Scientist: How does a small helical binder grip a surface that mixes exposed hydrophobic side chains with asparagines and a cluster of arginines? That is the problem at this site on a thioesterase domain-containing protein from Sphingomonadales.

The target is: MTEMLELPAYARSLGITICDEEAGMPVVSVDFGPNVEGRPAHFHGGATAGLLETAGYAALHAALTAAGRDPLLKPINITVQYLAAGKSRASFAVGRITRLGRRNANVTVEAWQDDRNRPIATAVMNILMV

The starting minibinder is: DNEYQYYYYLYYYLYDEFQNGRFTFTKDDGFSPAEALAKFQRAIQNAKSADEIDDALDELEDELDRHPDFRFE

Predicted complex (target, then binder):
Amino acid sequence: MTEMLELPAYARSLGITICDEEAGMPVVSVDFGPNVEGRPAHFHGGATAGLLETAGYAALHAALTAAGRDPLLKPINITVQYLAAGKSRASFAVGRITRLGRRNANVTVEAWQDDRNRPIATAVMNILMV
Amino acid sequence: DNEYQYYYYLYYYLYDEFQNGRFTFTKDDGFSPAEALAKFQRAIQNAKSADEIDDALDELEDELDRHPDFRFE
Repeated sequence: MTEMLELPAYARSLGITICDEEAGMPVVSVDFGPNVEGRPAHFHGGATAGLLETAGYAALHAALTAAGRDPLLKPINITVQYLAAGKSRASFAVGRITRLGRRNANVTVEAWQDDRNRPIATAVMNILMV
Repeated sequence: DNEYQYYYYLYYYLYDEFQNGRFTFTKDDGFSPAEALAKFQRAIQNAKSADEIDDALDELEDELDRHPDFRFE
């Protein structure tokens, strides 16, 4: 995955960037700052969810590009599990394609800070492709 | 089981599209979207594994592909 993928305006407004790649999927990151702060010195849960969603769509776009497909995407649901508090440091996320069908995609996403193996949050995204 | 619940959201979305007329039939070939969706719902409801969920999704997609004159909007 190249750094050429452009994130949507919402993701850019949060300060989210593509910083790495894992198993062919873009890893996105966001630094801690006033734009993502909830409780003092902690990520707002909504910003964490936004990071997860951004990673999920980036993963799906990467998979669709590799398959030569460009469907219209309609979100059906995103379900977030908050596993640990997001502290005042960078957060990362990456999506993994659980199902890439003809009309539906399911994407699993993990977010972490210090330890890639200890996510602070996860998500499952169900997306209709038209 | 969150796996089942996620795919009920897909069923509810498509059922709502059908109930509110958000589809086209370019040629009526006798296809019943209501029956296809009911079959999908039952398959999700009875599924005991992720593979059976994938099978249910595949079958719904196959049925829709067999009737290309019908499209959800």

Colleague: It lays helix 1 across the target's strands, near Ile76 and Leu128, while acidic helix 3 faces the target's Arg99, Arg102 and Arg103. All structures and binding effects here are computed, not measured. Swaps are always in the binder, and the partners they touch belong to the target. Each mutant is compared with the baseline, the best design so far.

Scientist: How's binding affected by Tyr6Arg + Leu57Phe?

Colleague: Negatively, the predictions say. Tyr6 originally rests against Thr79 and Val124, and Leu57 against Arg99. The mutant can't be placed reliably, so contacts offer no explanation, though added positive charge may suit this basic site poorly.

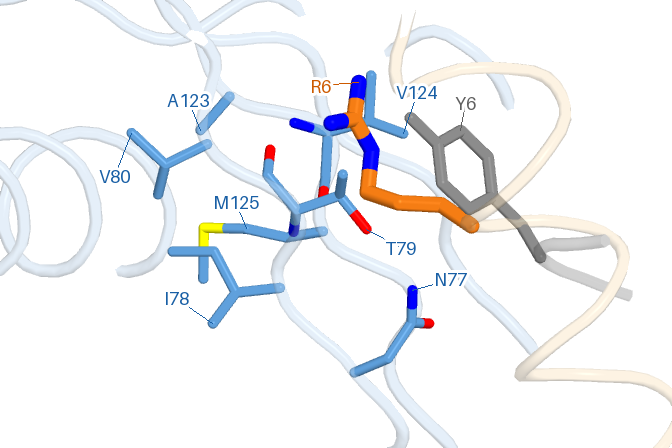
Tyr6Arg overlaid on the earlier pose near Thr79 and Val124, with the old side chain gray, the new one orange and target residues blue. Dashes in these pictures mark polar contacts in a single prediction; a bond that most other predictions lack is treated as absent in the text.

Scientist: Explain what Glu61Ile + Asp65Glu does to binding.

Colleague: It enhances predicted binding and becomes the baseline. Position 61 gives up salt bridges to Arg99 and Arg102, and the binder shifts, with Ile61 lying against Arg103. Glu65 keeps the bridge to Arg103 but not Arg102. Plausibly, isoleucine suits the arginine's hydrocarbon stem while glutamate reaches its charged tip.

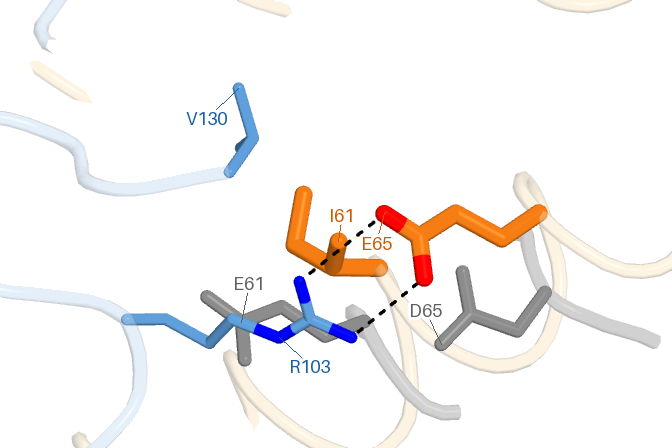
Glu61Ile + Asp65Glu near target Arg103 and Val130, with the old binder overlaid on the new pose.

Scientist: What happens if we go with Tyr9Glu + Asp51Glu + Asp58Glu + Glu73Tyr?

Colleague: Modelled binding gets weaker. Glu9 hydrogen-bonds to Asn77 and Asn126, and Glu58 pairs with Arg102. However, position 51 loses its salt bridge to Arg99, and binder Tyr13 leaves Leu128. Those losses may outweigh the gains.

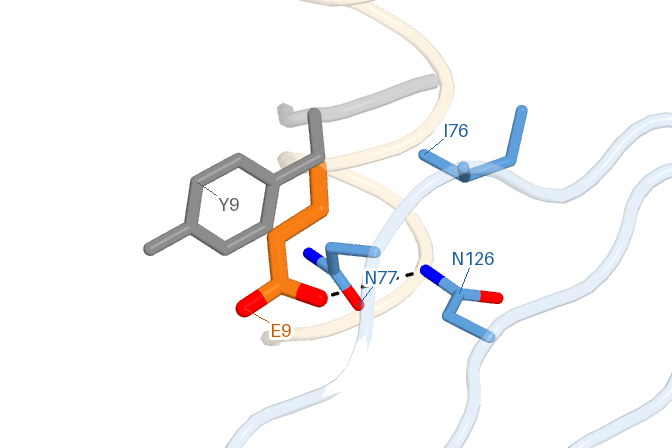
Tyr9Glu beside target Ile76, Asn77 and Asn126.

Scientist: How's binding affected by Ala50Val + Leu57Ile?

Colleague: Negatively, as computed. Val50 still touches Arg99, but position 57 moves from Arg103 to Asn104, and target Leu128 exchanges binder Tyr13 for Ile61. Both new side chains branch near the backbone, which may suit helix 3 less well.

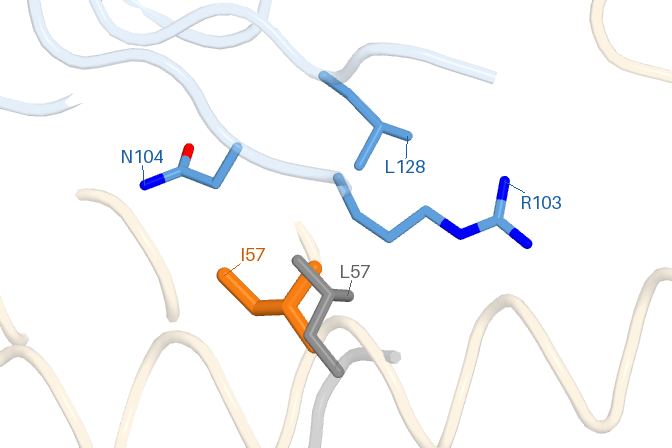
Leu57Ile beside target Arg103, Asn104 and Leu128.

Scientist: Explain what Tyr13Leu + Ala50Glu + Glu65Ile + Phe72Trp does.

Colleague: It impairs predicted binding. Glu50 gains a salt bridge to Arg99, but Ile65 forfeits the one to Arg103. In the shifted pose, Leu13 no longer reaches Leu128, and loop residue 72 trades Val130 for Lys74. No single swap can be blamed.

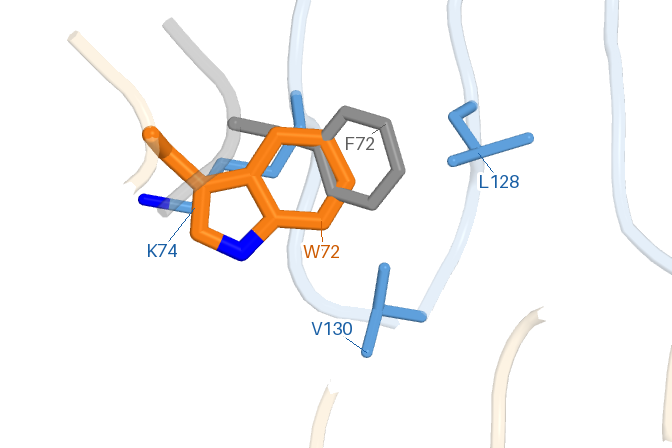
Phe72Trp near target Lys74, Leu128 and Val130, with the old binder overlaid on the new pose.

Scientist: What happens with Ala50Asp + Glu73Phe?

Colleague: Binding is expected to get much weaker. In the baseline, Ala50 touches Arg99 and terminal Glu73 makes a backbone hydrogen bond with Lys74. An acid near Arg99 sounds attractive, but no dependable complex emerges, leaving the cause unclear.

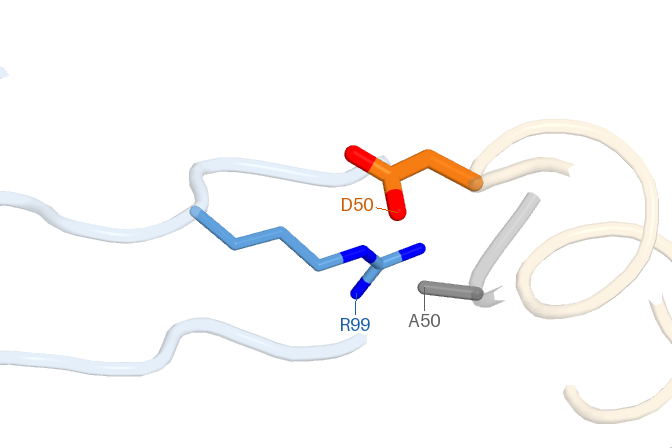
Ala50Asp beside target Arg99.

Scientist: How's binding affected by Leu10Trp + Leu57Glu?

Colleague: Very negatively, in the prediction, with no trustworthy arrangement. Leu10 normally nestles against Ile76 and Leu128, where tryptophan may be too bulky. Glu57 also puts a charge where leucine offers Arg103 a nonpolar surface.

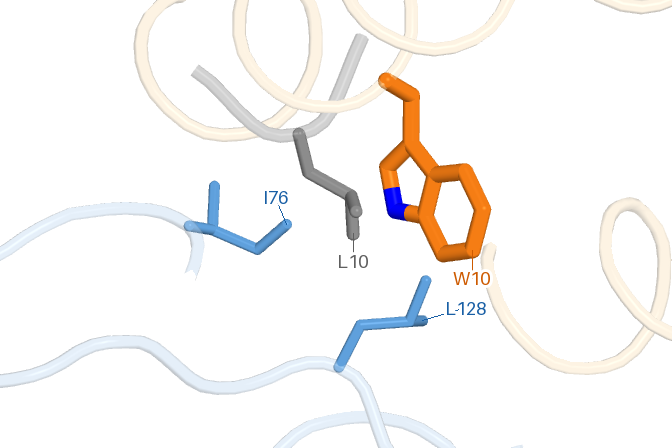
Leu10Trp overlaid on the earlier pose near target Ile76 and Leu128.

Scientist: Explain what Leu10Ala + Glu73Met does.

Colleague: It impairs modelled binding. Ala10 only grazes Ile76 and misses Leu128, while Met73 preserves the backbone bond with Lys74. That suggests the cost lies in leaving the hydrophobic patch poorly covered.

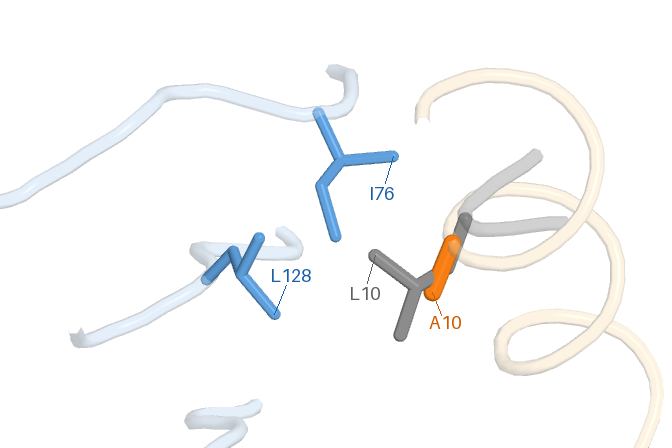
Leu10Ala beside target Ile76 and Leu128.

Scientist: What happens if we go with Ile61Glu + Glu73Phe?

Colleague: Predicted binding falls sharply, and the binder's placement becomes uncertain. Losing Ile61's nonpolar contact with Arg103 may matter, but the starting design docks with glutamate there. Glu73Phe also accompanies the large drop with Ala50Asp, so it is suspect too.

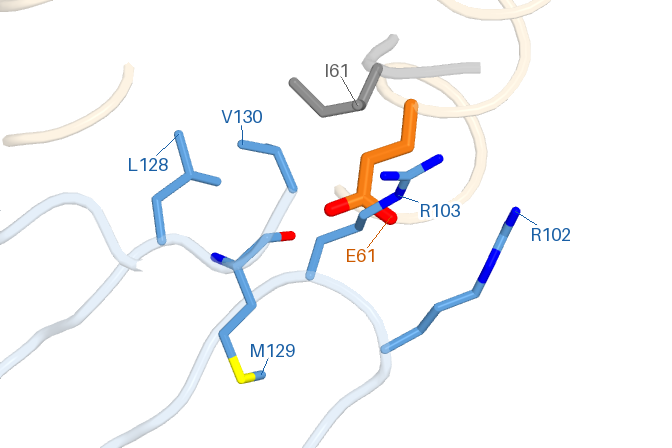
Ile61Glu overlaid on the earlier pose near target Arg102, Arg103 and Leu128.

Scientist: How's binding affected by Leu57Asn + Glu65Gln?

Colleague: Very negatively, by computation. Both original residues hold Arg103, Leu57 through packing and Glu65 through charge. Neutral amides would probably weaken both holds, although there is no reliable structure to confirm it.

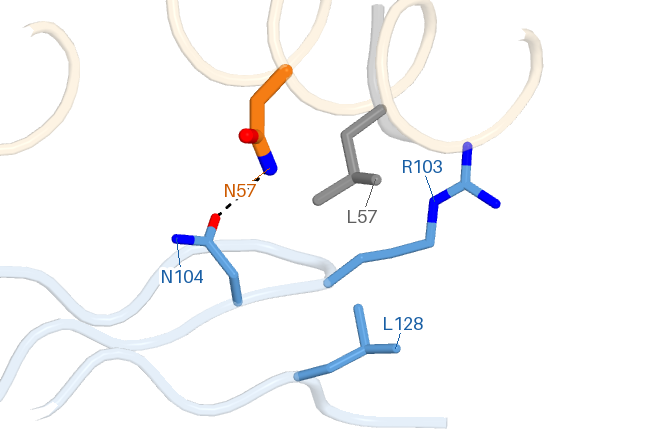
Leu57Asn beside target Arg103, Asn104 and Leu128.

Scientist: Explain what Asp1Ser + Tyr6Asn + Asp58Asn + Phe70Ile does.

Colleague: It enhances predicted binding, and all four swaps carry forward. Where Tyr6 simply leans on Asn126, Asn6 adds a backbone hydrogen bond there and a hydrogen bond to Asn77. A small amide seems suited to these polar strand residues. Asn58 stays against Arg102 and Arg103, while positions 1 and 70 make no lasting contact. Asn6 is a plausible contributor, but it isn't tested alone.

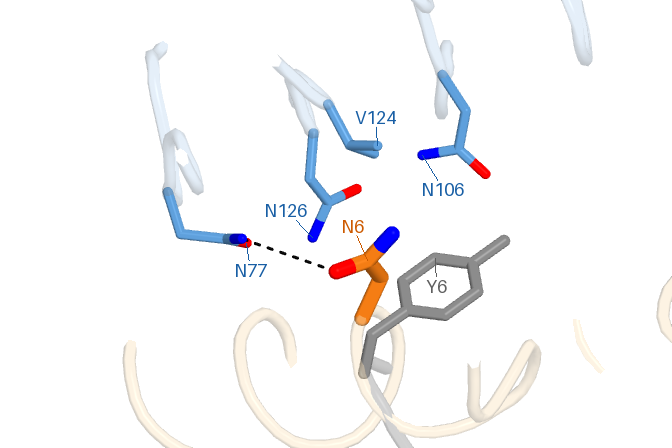
Tyr6Asn among target Asn77, Asn106, Val124 and Asn126.

Scientist: What happens with Glu3His + Leu10Ile?

Colleague: Nothing really; modelled binding is roughly unchanged, so the baseline stays. Position 3 has no regular partner either way. Ile10 retains Ile76 and Asn104 but loses Leu128, and binder Asn6 loses its bond to Asn77, apparently at little net cost.

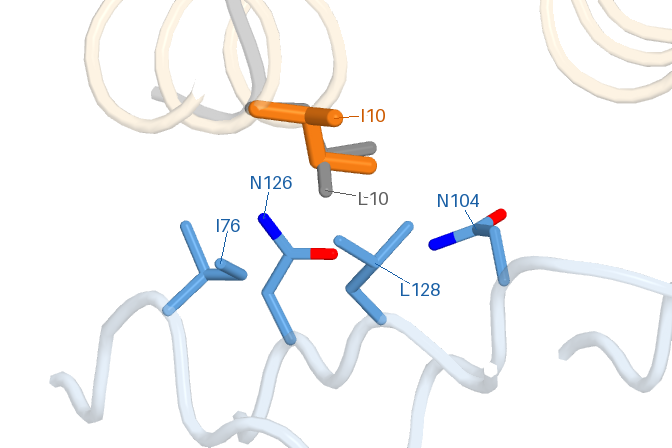
Leu10Ile near target Ile76, Asn104 and Leu128.

Scientist: How's binding affected by Leu14Asn + Ala50Gly?

Colleague: Very negatively, with no convincing complex predicted. Leu14 only brushes Leu128, as Ala50 now does Arg99, so contacts explain little. Asparagine and glycine both favor helices less than the residues they replace, and may destabilize the binder itself.

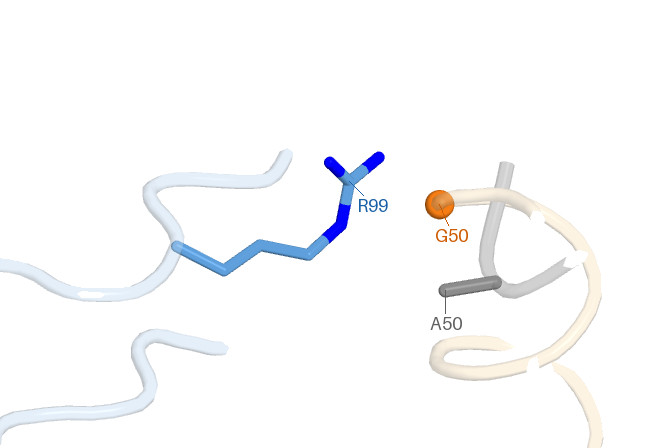
Ala50Gly beside target Arg99.

Scientist: Explain what Tyr9Asp + Leu10Ile does.

Colleague: It enhances computed binding, giving a new baseline. Asp9 hydrogen-bonds to Asn77, which tyrosine merely rests against, while binder Asn6 releases that partner. Ile10 stays on Ile76. Since Leu10Ile makes little difference alongside Glu3His, Asp9 is the likelier contributor. The bond alone is no guarantee, because Glu9 also makes it in an earlier, less favorable combination.

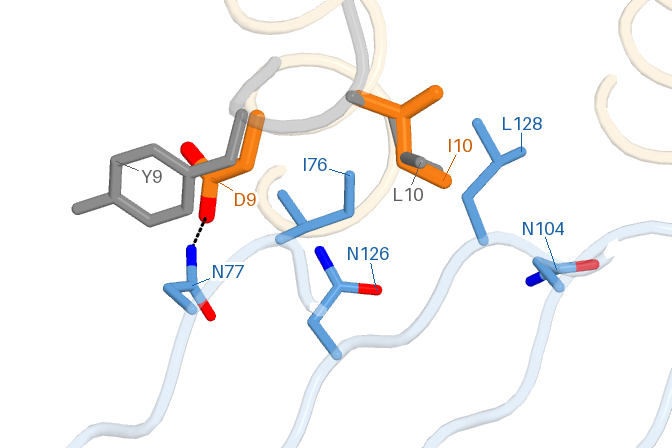
Tyr9Asp + Leu10Ile near target Ile76, Asn77 and Leu128.

Scientist: What happens if we go with Asn2Lys + Phe23Leu?

Colleague: Predicted binding improves, and both swaps join the baseline. Neither position 2 in helix 1 nor position 23 in a loop consistently touches the target, before or after, so the contacts don't explain the gain.

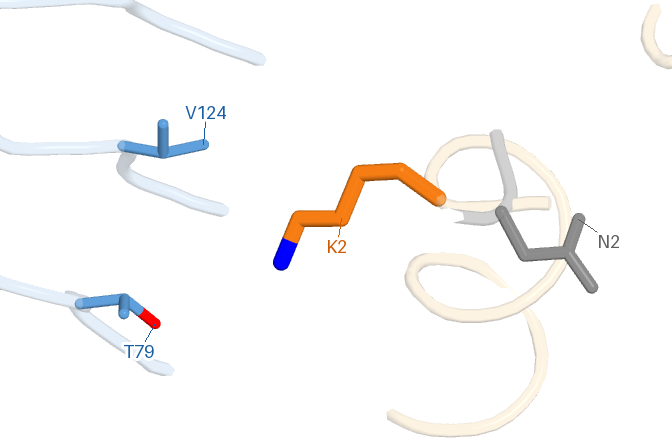
Asn2Lys shown with target Thr79 and Val124.

Scientist: How's binding affected by Tyr13His + Asp51Asn + Glu65Asp + Glu73Asp?

Colleague: Negatively, as modelled. His13 keeps Ile76 but loses Leu128, neutral Asn51 drops the salt bridge to Arg99, and Asp73 scarcely reaches Lys74. Asp65 still pairs with Arg103, and binder Glu17 picks up Lys74, but that apparently doesn't compensate.

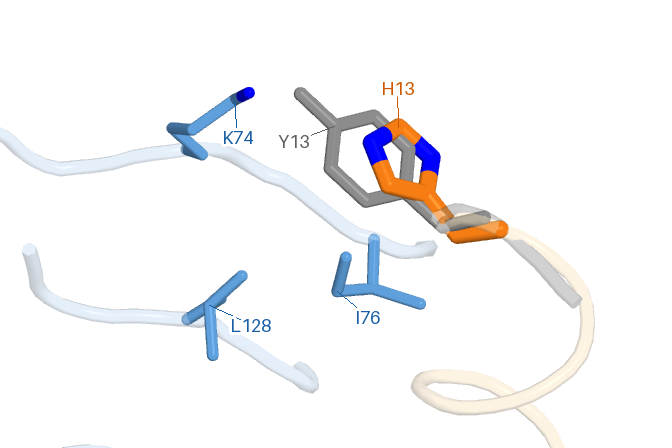
Tyr13His beside target Lys74, Ile76 and Leu128.

Scientist: Explain what Tyr7Ile + Asn58Asp + Phe72Gln + Glu73Asn does.

Colleague: It greatly impairs predicted binding. The binder's tail loosens: Gln72 loses phenylalanine's contact with Val130, and Asn73 loses the backbone bond with Lys74. Ile7 hardly meets Asn104, where tyrosine packs, and binder Asp51 loses its bridge to Arg99. Asp58 keeps the same partners, so the damage probably comes from the other swaps.

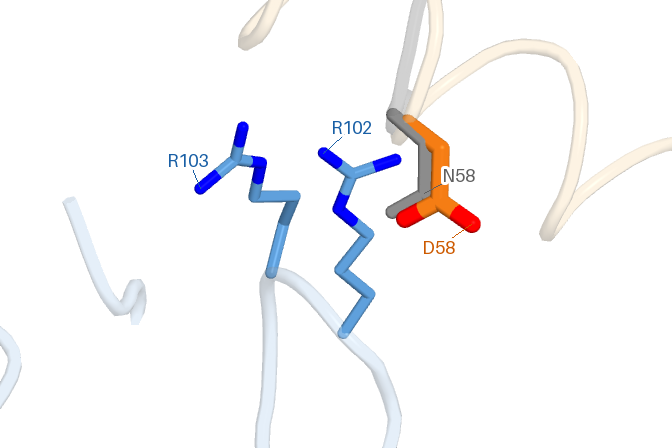
Asn58Asp beside target Arg102 and Arg103.

Scientist: Which design comes out best overall?

Colleague: The one carrying Asp1Ser + Asn2Lys + Tyr6Asn + Tyr9Asp + Leu10Ile + Phe23Leu + Asp58Asn + Glu61Ile + Asp65Glu + Phe70Ile. Its predicted binding is far better than the starting design's, and its interface is modelled with confidence.

Its sequence is: SKEYQNYYDIYYYLYDEFQNGRLTFTKDDGFSPAEALAKFQRAIQNAKSADEIDDALNELIDELERHPDIRFE

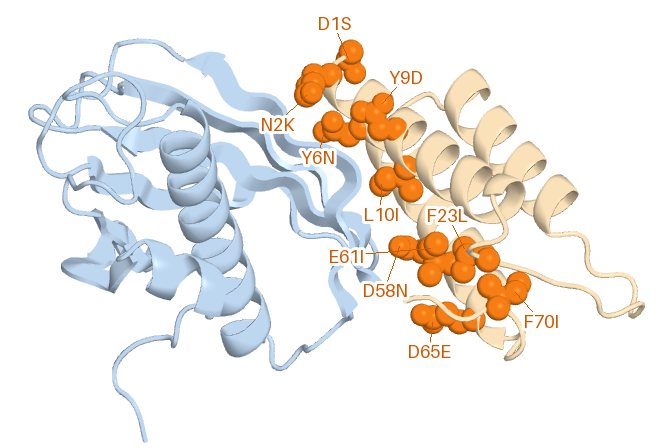
The whole final complex, with the target pale blue, the binder pale orange and side chains that differ from the start as orange spheres.

Scientist: So what does this target want from a binder?

Colleague: The predictions favor a hydrophobic center with polar edges. On helix 1, leucine or isoleucine at 10 and tyrosine at 13 cover the target's Ile76 and Leu128. Binder Tyr7 meets Asn104, while short, polar Asn6 and Asp9 hydrogen-bond to the strand asparagines.

On helix 3, they favor nonpolar Leu57 and Ile61 against target Arg103 and Leu128, with neutral Asn58 alongside. Acids surround these: Asp51 and Asp54 for Arg99, Asp62 for Arg102 and Arg103, and Glu65 for Arg103. In the tail, Phe72 covers Val130 and Glu73 holds Lys74 through a backbone bond.

Because the swaps come in groups, the cautions are tentative. The predictions discourage very small or bulky residues at binder position 10, polar ones at 14, 57 or 72, neutralizing 51 or 65, and replacing Tyr13, Ala50 or Glu73.